# Designing a minibinder for a CdiI immunity protein

The target is a CdiI immunity protein domain-containing protein from an Acidobacteriota bacterium.

Target sequence: MNDYRFKFAELYQFFGGYFYQGWAADYRWEGVNPNFAAVVRHFKAVNPPIMVSRVRNQLEDLLALELGEEELTAALNKLGNNYRPLAEQSTNRRWLEQILEILGESPTSSRVLRELQ

Starting binder sequence: MDEEKRRLLLEFVREGRRWFEEHGSTPILEPIYNPDDGTYYVELDGYRVEFERESQAWRFIRAYRAMRYAGMSDEEIAERLAKYKLSVRRVA

None of these binders has been made or tested, so every structure and binding outcome is a prediction.

## R6L and Y47E

Is R6L with Y47E a good idea or a bad idea for binding?

Result: A good idea, as predicted affinity rises over the starting design.

Binder positions 6, in helix 1, and 47, in strand 3, make no lasting contact with the target before or after. Elsewhere, binder R62 stops packing against target G17. These contacts do not explain the gain, and neither mutation can be credited alone. Both are carried forward in the running best.

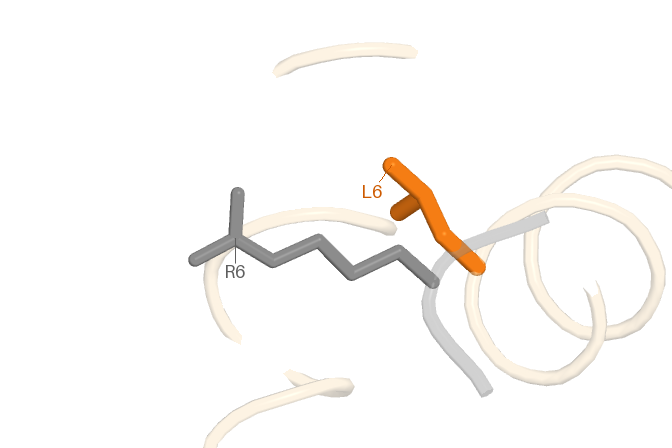
R6L, with no target residue near enough to draw; in close-ups, old side chains are gray, new ones orange and target residues blue. Only one of the repeated predictions is pictured each time, with dashes for its possible hydrogen bonds; a bond that most other predictions lack is treated as absent in the text.

## L29E and I61M

What do L29E and I61M do to binding?

Result: They severely impair predicted binding.

In the running best, loop residue L29 hydrogen-bonds through its backbone to target Q13, which I61 in helix 2 just grazes. The mutant cannot be placed reliably on the target. A new charge or a reshaped side chain may disturb the binder around target Q13, but the two effects cannot be separated. Both mutations are dropped.

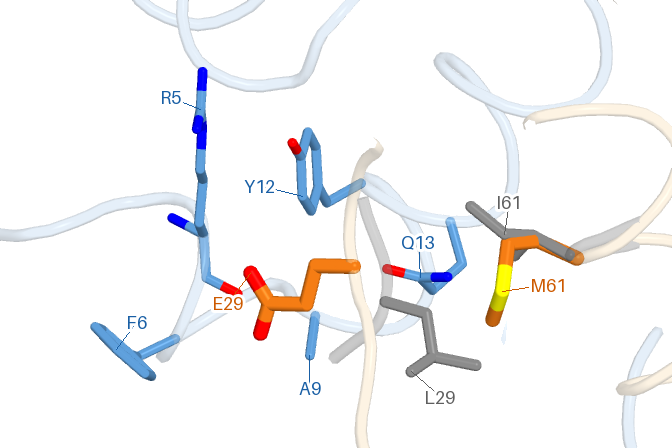
L29E and I61M laid onto the earlier pose, near target A9, Y12 and Q13.

## Y69W

Is the Y69W mutant a better binder than the running best?

Result: No, they are predicted to be on par.

Binder Y69, in helix 2, lies against target P48, I50, M51 and R54 and hydrogen-bonds to E10 and R54. Tryptophan keeps the packing but loses both bonds, and the binder's G24 backbone also lets go of target R54. These bonds therefore seem dispensable while the largely nonpolar patch stays covered. Y69 is kept.

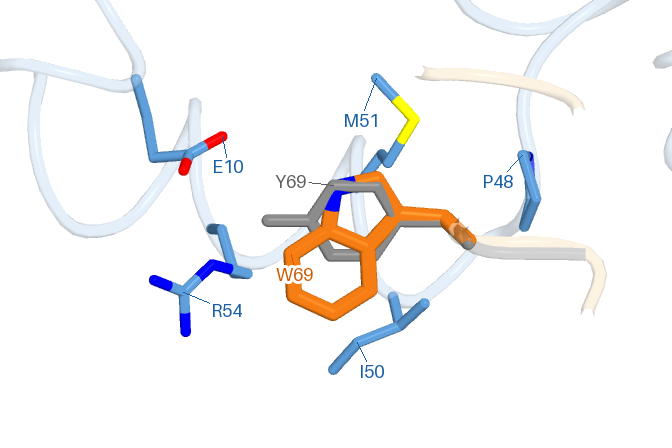
Y69W beside target E10, P48, I50, M51 and R54.

## R62Y

What is the expected effect of R62Y on binding?

Result: It is expected to diminish binding greatly.

Binder R62, in helix 2, hydrogen-bonds to the backbone of target G17 and rests against Y18. Tyrosine bonds instead to the backbone of target Q13 and F14, and touches Q13, G17, Y18, F43 and M51. Meanwhile binder W58 loses target Y20, and binder Y69 loses its bond to target E10. The rigid ring may win its new contacts by displacing its neighbors, where a flexible arginine fits easily. R62 stays.

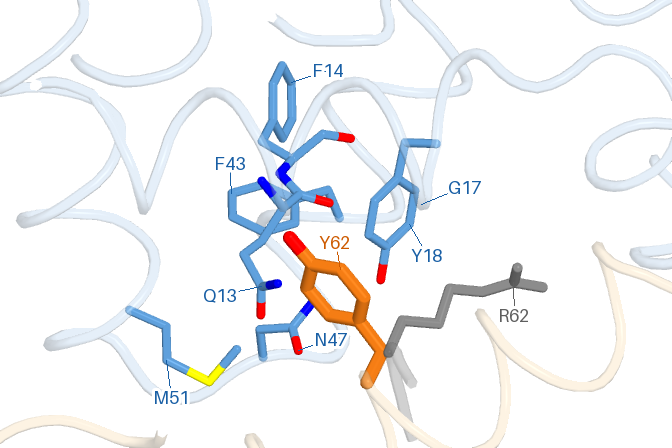
R62Y among target Q13, F14, G17, Y18, F43 and M51.

## E30D and Y69I

Do E30D and Y69I weaken or strengthen the binder's grip?

Result: They weaken the predicted grip sharply.

Binder loop residue E30 forms a salt bridge with target R5, and both packs against and hydrogen-bonds to target Y12. Aspartate, one carbon shorter, loses only the hydrogen bond. Isoleucine at binder position 69 keeps target P48 and M51 but gives up E10, I50 and R54, and binder G24 loses its bond to R54. This mutant alone cannot show which loss matters, and it is discarded.

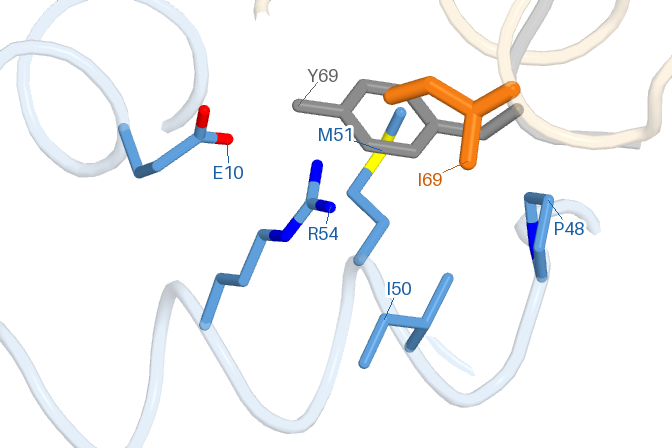
Y69I with target E10, P48, I50, M51 and R54.

## L29V and R59E

How does predicted affinity change with L29V and R59E?

Result: Predicted affinity falls steeply.

Valine at binder position 29 keeps the backbone bond to target Q13. Position 59, in helix 2, has no stable target contact as either arginine or glutamate, and binder R62 regains its packing against target G17. The contacts leave the drop unexplained. A branched valine might strain the loop, or the reversed charge might be unwelcome. Neither mutation is retained.

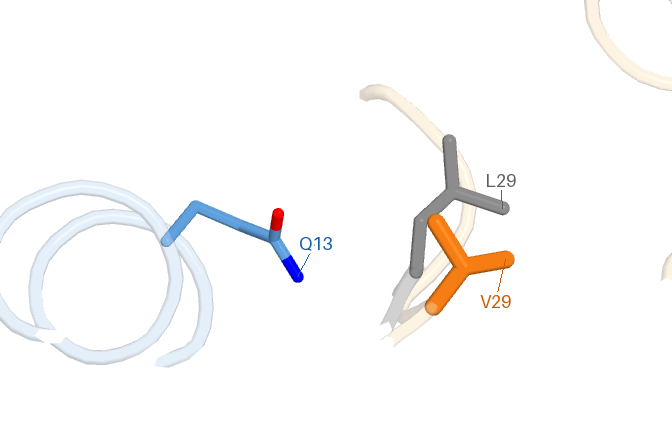
L29V next to target Q13.

## I61Y

Is I61Y a good idea or a bad idea for binding?

Result: A bad idea, as predicted binding drops drastically.

Binder I61 only brushes target Q13, yet with tyrosine here no dependable bound arrangement emerges. Isoleucine may support the binder's own packing or fill a space too tight for an aromatic ring. A residue with little target contact can still be hard to replace, and I61 stays.

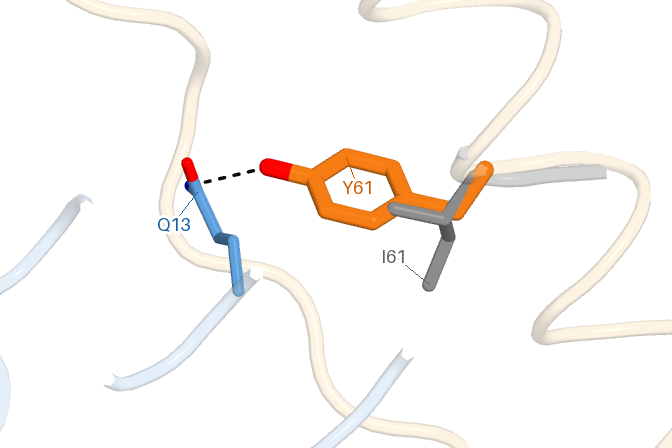
I61Y beside target Q13.

## Y84R

What does Y84R do to binding?

Result: It improves predicted binding.

Binder position 84 lies in a loop, where tyrosine skims target L116 and arginine skims Q117. The clearer changes are in the binder's helix 2, where R59 now settles against target Y20 and R62 against target G17. The benefit may thus be indirect, coming from better seating of that helix. Y84R joins R6L and Y47E in the running best.

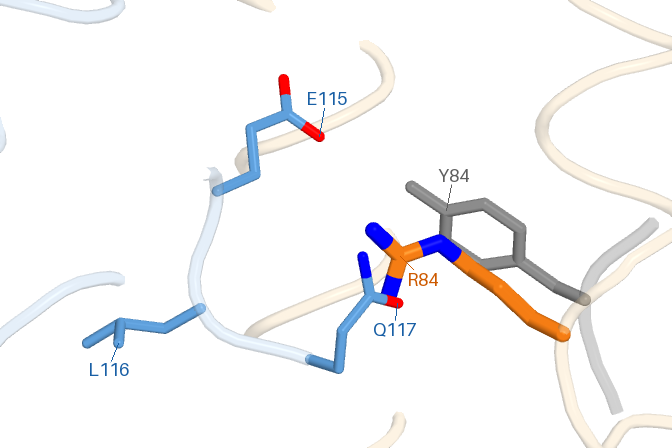
Y84R near target E115, L116 and Q117.

## R59N

Is the R59N mutant a better binder than the running best?

Result: No, it is predicted to be a much poorer one.

In the current running best, binder R59 lies against target Y20 and hydrogen-bonds to it and to the backbone of L116. Asparagine holds none of these contacts. Binder W58 also loses target Y12, though it gains a bond to the G16 backbone. Arginine's length and charged tip probably let it bridge two target loops that a short amide cannot reach. R59 is kept.

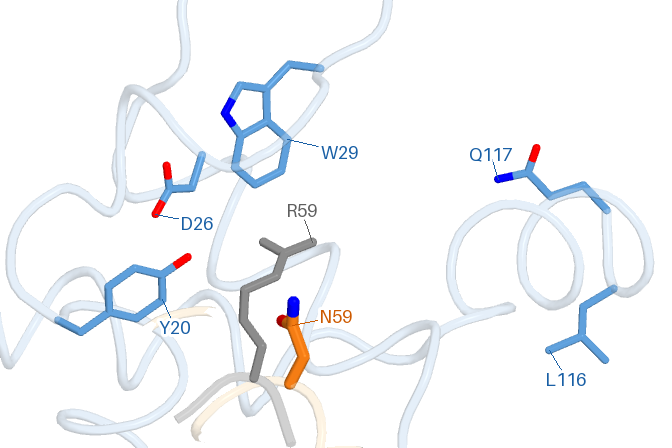
R59N with target Y20, D26, L116 and Q117.

## R65H

What is the expected effect of R65H on binding?

Result: It is expected to diminish binding substantially.

Binder R65, in helix 2, forms a salt bridge with target E10 and lies along Q13 and M51. Histidine keeps the packing and adds a hydrogen bond to Q13, but the salt bridge disappears. Binder W58 also loses its packing with target Y12, as does binder R59 with target Y20. A short, mostly neutral ring appears to be a poor substitute for a long positive side chain facing E10. R65 remains.

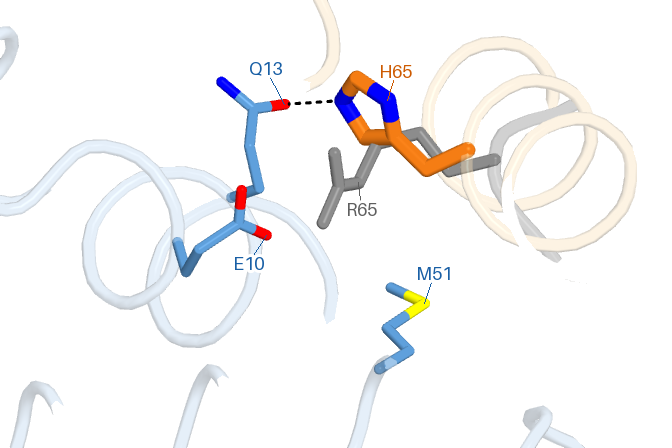
R65H facing target E10, Q13 and M51.

## Y69I

Does Y69I on its own weaken or strengthen the grip?

Result: Neither, as the predicted grip is essentially unchanged.

Isoleucine again touches target P48 and M51 while giving up I50 and R54. Binder G24 loses its bond to target R54, and binder R59 gains contact with target D26. This tolerance points to E30D as the likelier problem in the earlier pair, although that mutant also lacked Y84R. The running best keeps Y69.

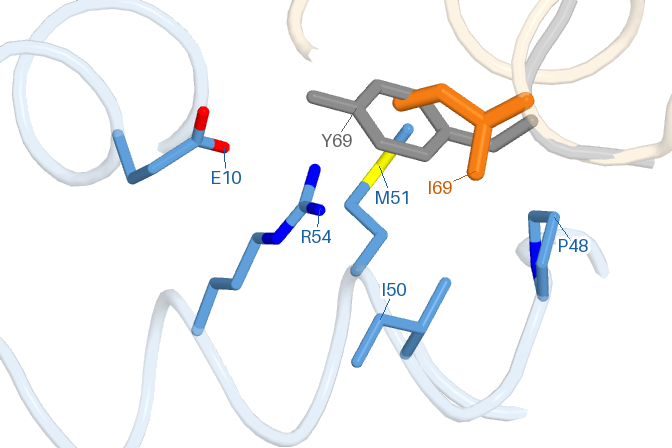
Y69I near target P48, I50, M51 and R54.

## S25Q and W58R

How does predicted affinity change with S25Q and W58R?

Result: Predicted affinity plunges.

Binder loop residue S25 makes only glancing contact with target E10 and R54, whereas W58 in helix 2 spreads over target Y12, G16, G17 and Y20. The mutant has no credible modelled position on the target. Glycines leave a shallow surface well suited to a broad, flat ring, so W58R is the natural suspect, though it is not tested alone. Both mutations are rejected.

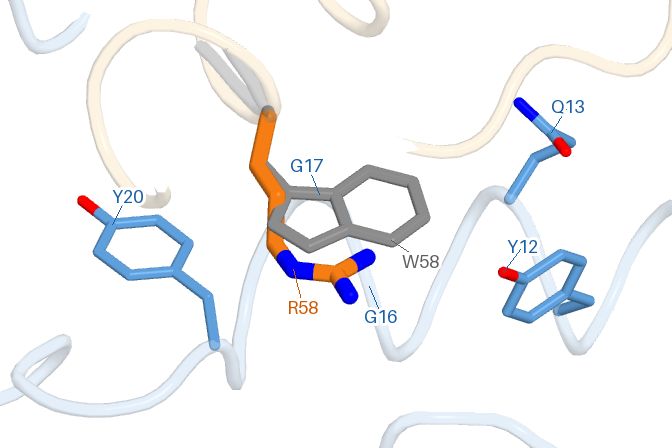
W58R laid onto the earlier pose, with target Y12, G16, G17 and Y20.

## Y69E

Is Y69E a good idea or a bad idea for binding?

Result: Neither, really, as predicted binding holds steady.

Glutamate at binder position 69 keeps contact with target P48 and M51, loses I50, and trades the hydrogen bond to R54 for a salt bridge. The charge pair may offset the lost packing, or this position may simply be undemanding, as the tryptophan and isoleucine mutants also suggest. The running best is unchanged.

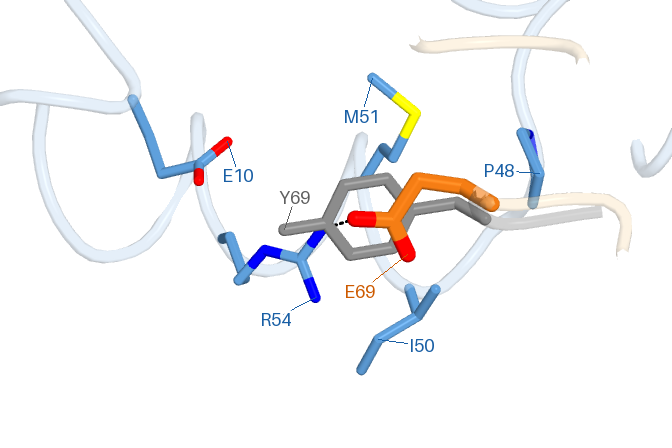
Y69E with target P48, I50, M51 and R54.

## L29V and R84L

What do L29V and R84L do to binding?

Result: They badly impair predicted binding.

This time valine at binder position 29 loses the backbone bond to target Q13 and only grazes Y12 and Q13. Leucine at binder position 84 brushes target L116 instead of Q117. Binder W58 gains a bond to the target's G16 backbone, but binder R59 loses the packing against target Y20 that arrived with Y84R. Either mutation could be responsible, and both are dropped.

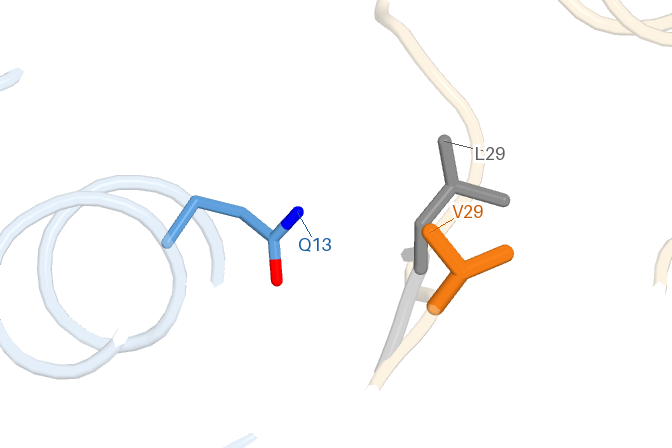
L29V beside target Q13.

## I61V and R65E

Is the mutant with I61V and R65E a better binder than the running best?

Result: No, it is predicted to be far poorer.

No trustworthy complex emerges. Glutamate at binder position 65 would face target E10, replacing a salt bridge with likely repulsion. Valine also trims binder position 61, near target Q13, where the other replacements likewise come with a loss of any reliable placement. Both mutations are plausible causes, and neither is kept.

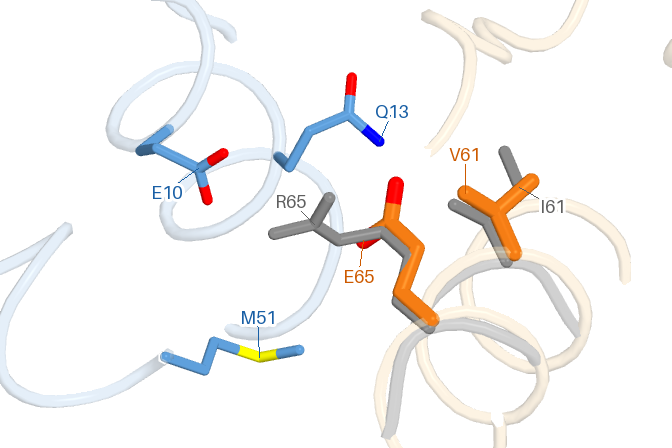
I61V and R65E laid onto the earlier pose, near target E10, Q13 and M51.

## S25R

What is the expected effect of S25R on binding?

Result: It is expected to have essentially no effect.

Like serine, arginine at binder position 25 makes only marginal contact with target E10 and R54, and it forms no salt bridge. This loop position evidently has room for a long side chain, which strengthens the suspicion that W58R causes the loss in the earlier pair. S25 stays.

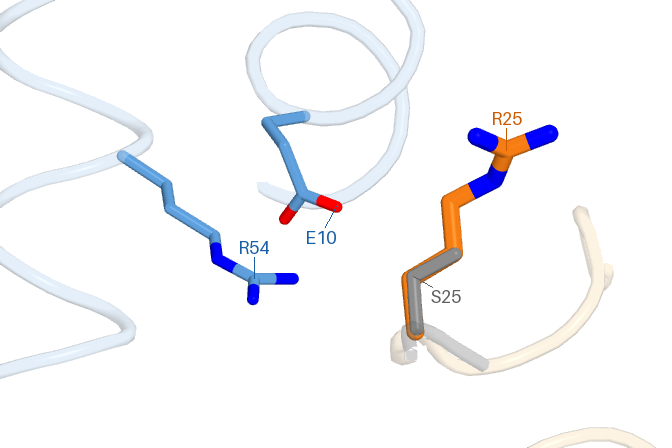
S25R near target E10 and R54.

## E30V and A63L

Do E30V and A63L weaken or strengthen the grip?

Result: They weaken the predicted grip.

Valine at binder position 30 still touches target Y12 but can neither hydrogen-bond to it nor form a salt bridge with R5. In helix 2, leucine reaches target E115 and L116, where A63 has no lasting contact. Binder W58 trades target Y12 for a bond to the G16 backbone, and binder R59 loses its packing with target Y20. The new leucine contacts may soften the loss, but their effect is not isolated. The pair is discarded.

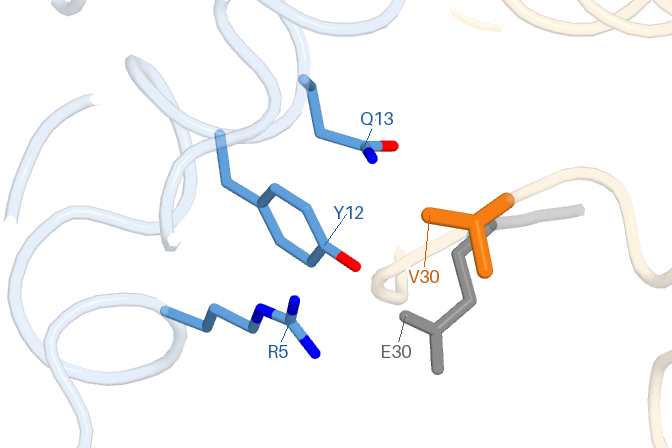
E30V with target R5, Y12 and Q13.

## I28Q and E30H

How does predicted affinity change with I28Q and E30H?

Result: Predicted affinity falls a long way.

Binder loop residue I28 nestles against target A9 and Y12, while the polar glutamine hardly reaches A9. Histidine at binder position 30 stays against target Y12 but loses the hydrogen bond and the salt bridge to R5. Binder W58 gains contact with target Q13, and binder Y69 loses packing with target R54. The loop gives up both nonpolar and charged contacts, and either loss may matter. Neither mutation is adopted.

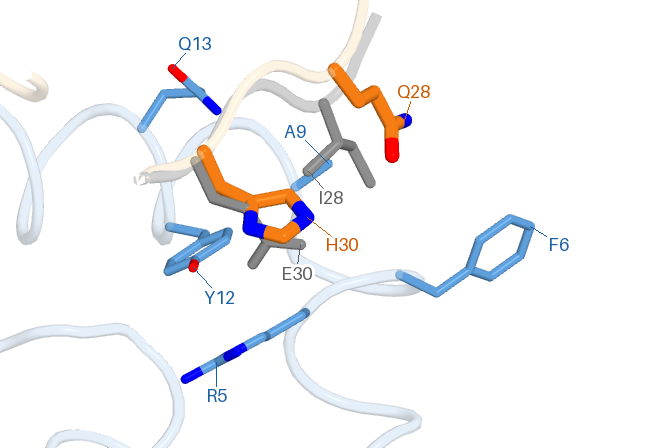
I28Q and E30H near target R5, A9 and Y12.

## L29V and E30I

Is L29V with E30I a good idea or a bad idea for binding?

Result: A bad idea, as predicted binding drops heavily.

Binder V29 keeps the backbone bond to target Q13, while I30 retains only packing against target Y12. Binder W58 again swaps target Y12 for a bond to the G16 backbone, binder R59 loses packing with target Y20, and binder Y69 gains contact with target E10. Losing glutamate's polar contacts is a plausible cause, but every mutant containing L29V also fares poorly. Both mutations are dropped.

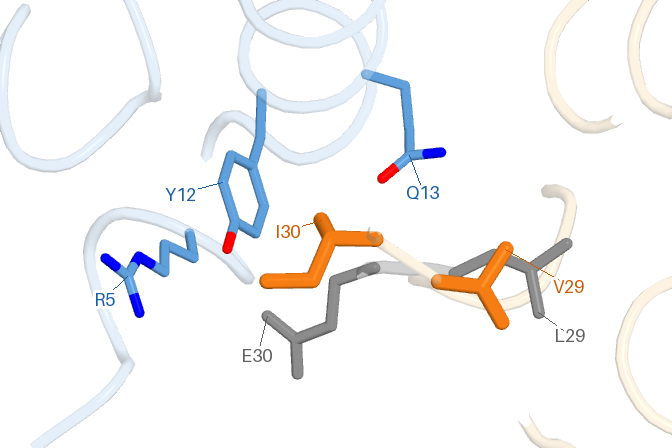
L29V and E30I with target R5, Y12 and Q13.

## The overall best design

The best design carries R6L, Y47E and Y84R. It is predicted to bind far better than the starting design, with a confidently modelled interface, although none of the three mutated residues makes substantial contact with the target.

Final binder sequence: MDEEKLRLLLEFVREGRRWFEEHGSTPILEPIYNPDDGTYYVELDGERVEFERESQAWRFIRAYRAMRYAGMSDEEIAERLAKRKLSVRRVA

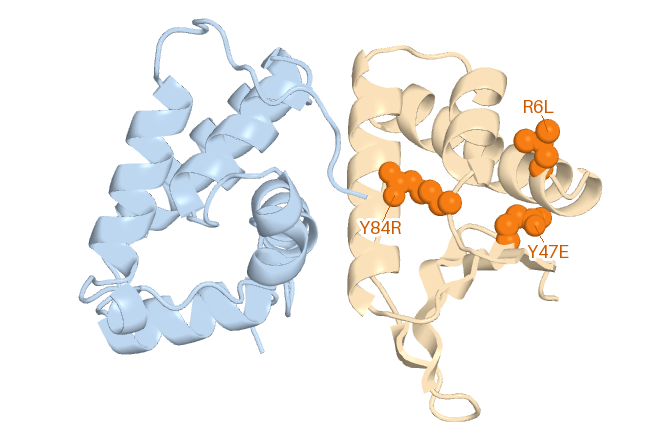
The final complex, with the target pale blue, the binder pale orange and the side chains that differ from the start as orange spheres.

## What this target wants from a binder

The predictions favor long, positive side chains along the binder's helix 2: R59 reaching target Y20 and L116, R62 meeting G17 and Y18, and R65 pairing with E10. Single mutations support each arginine, as well as I61, which seems to need a compact nonpolar side chain.

On the evidence of paired mutations, they also favor a broad aromatic W58 over the target's G16 and G17, and a loop with nonpolar I28 against target A9 and Y12, L29 with its backbone bonded to Q13, and a full-length acidic E30 reaching R5 and Y12.

At the margins, the predictions favor keeping binder R84, and L6 together with E47. Binder positions 25 and 69 tolerate change, although no replacement there brings a gain. Avoid shortening the three helix arginines, placing an acid opposite target E10, putting tyrosine at binder position 61 or 62, or disturbing binder residues 28 to 30.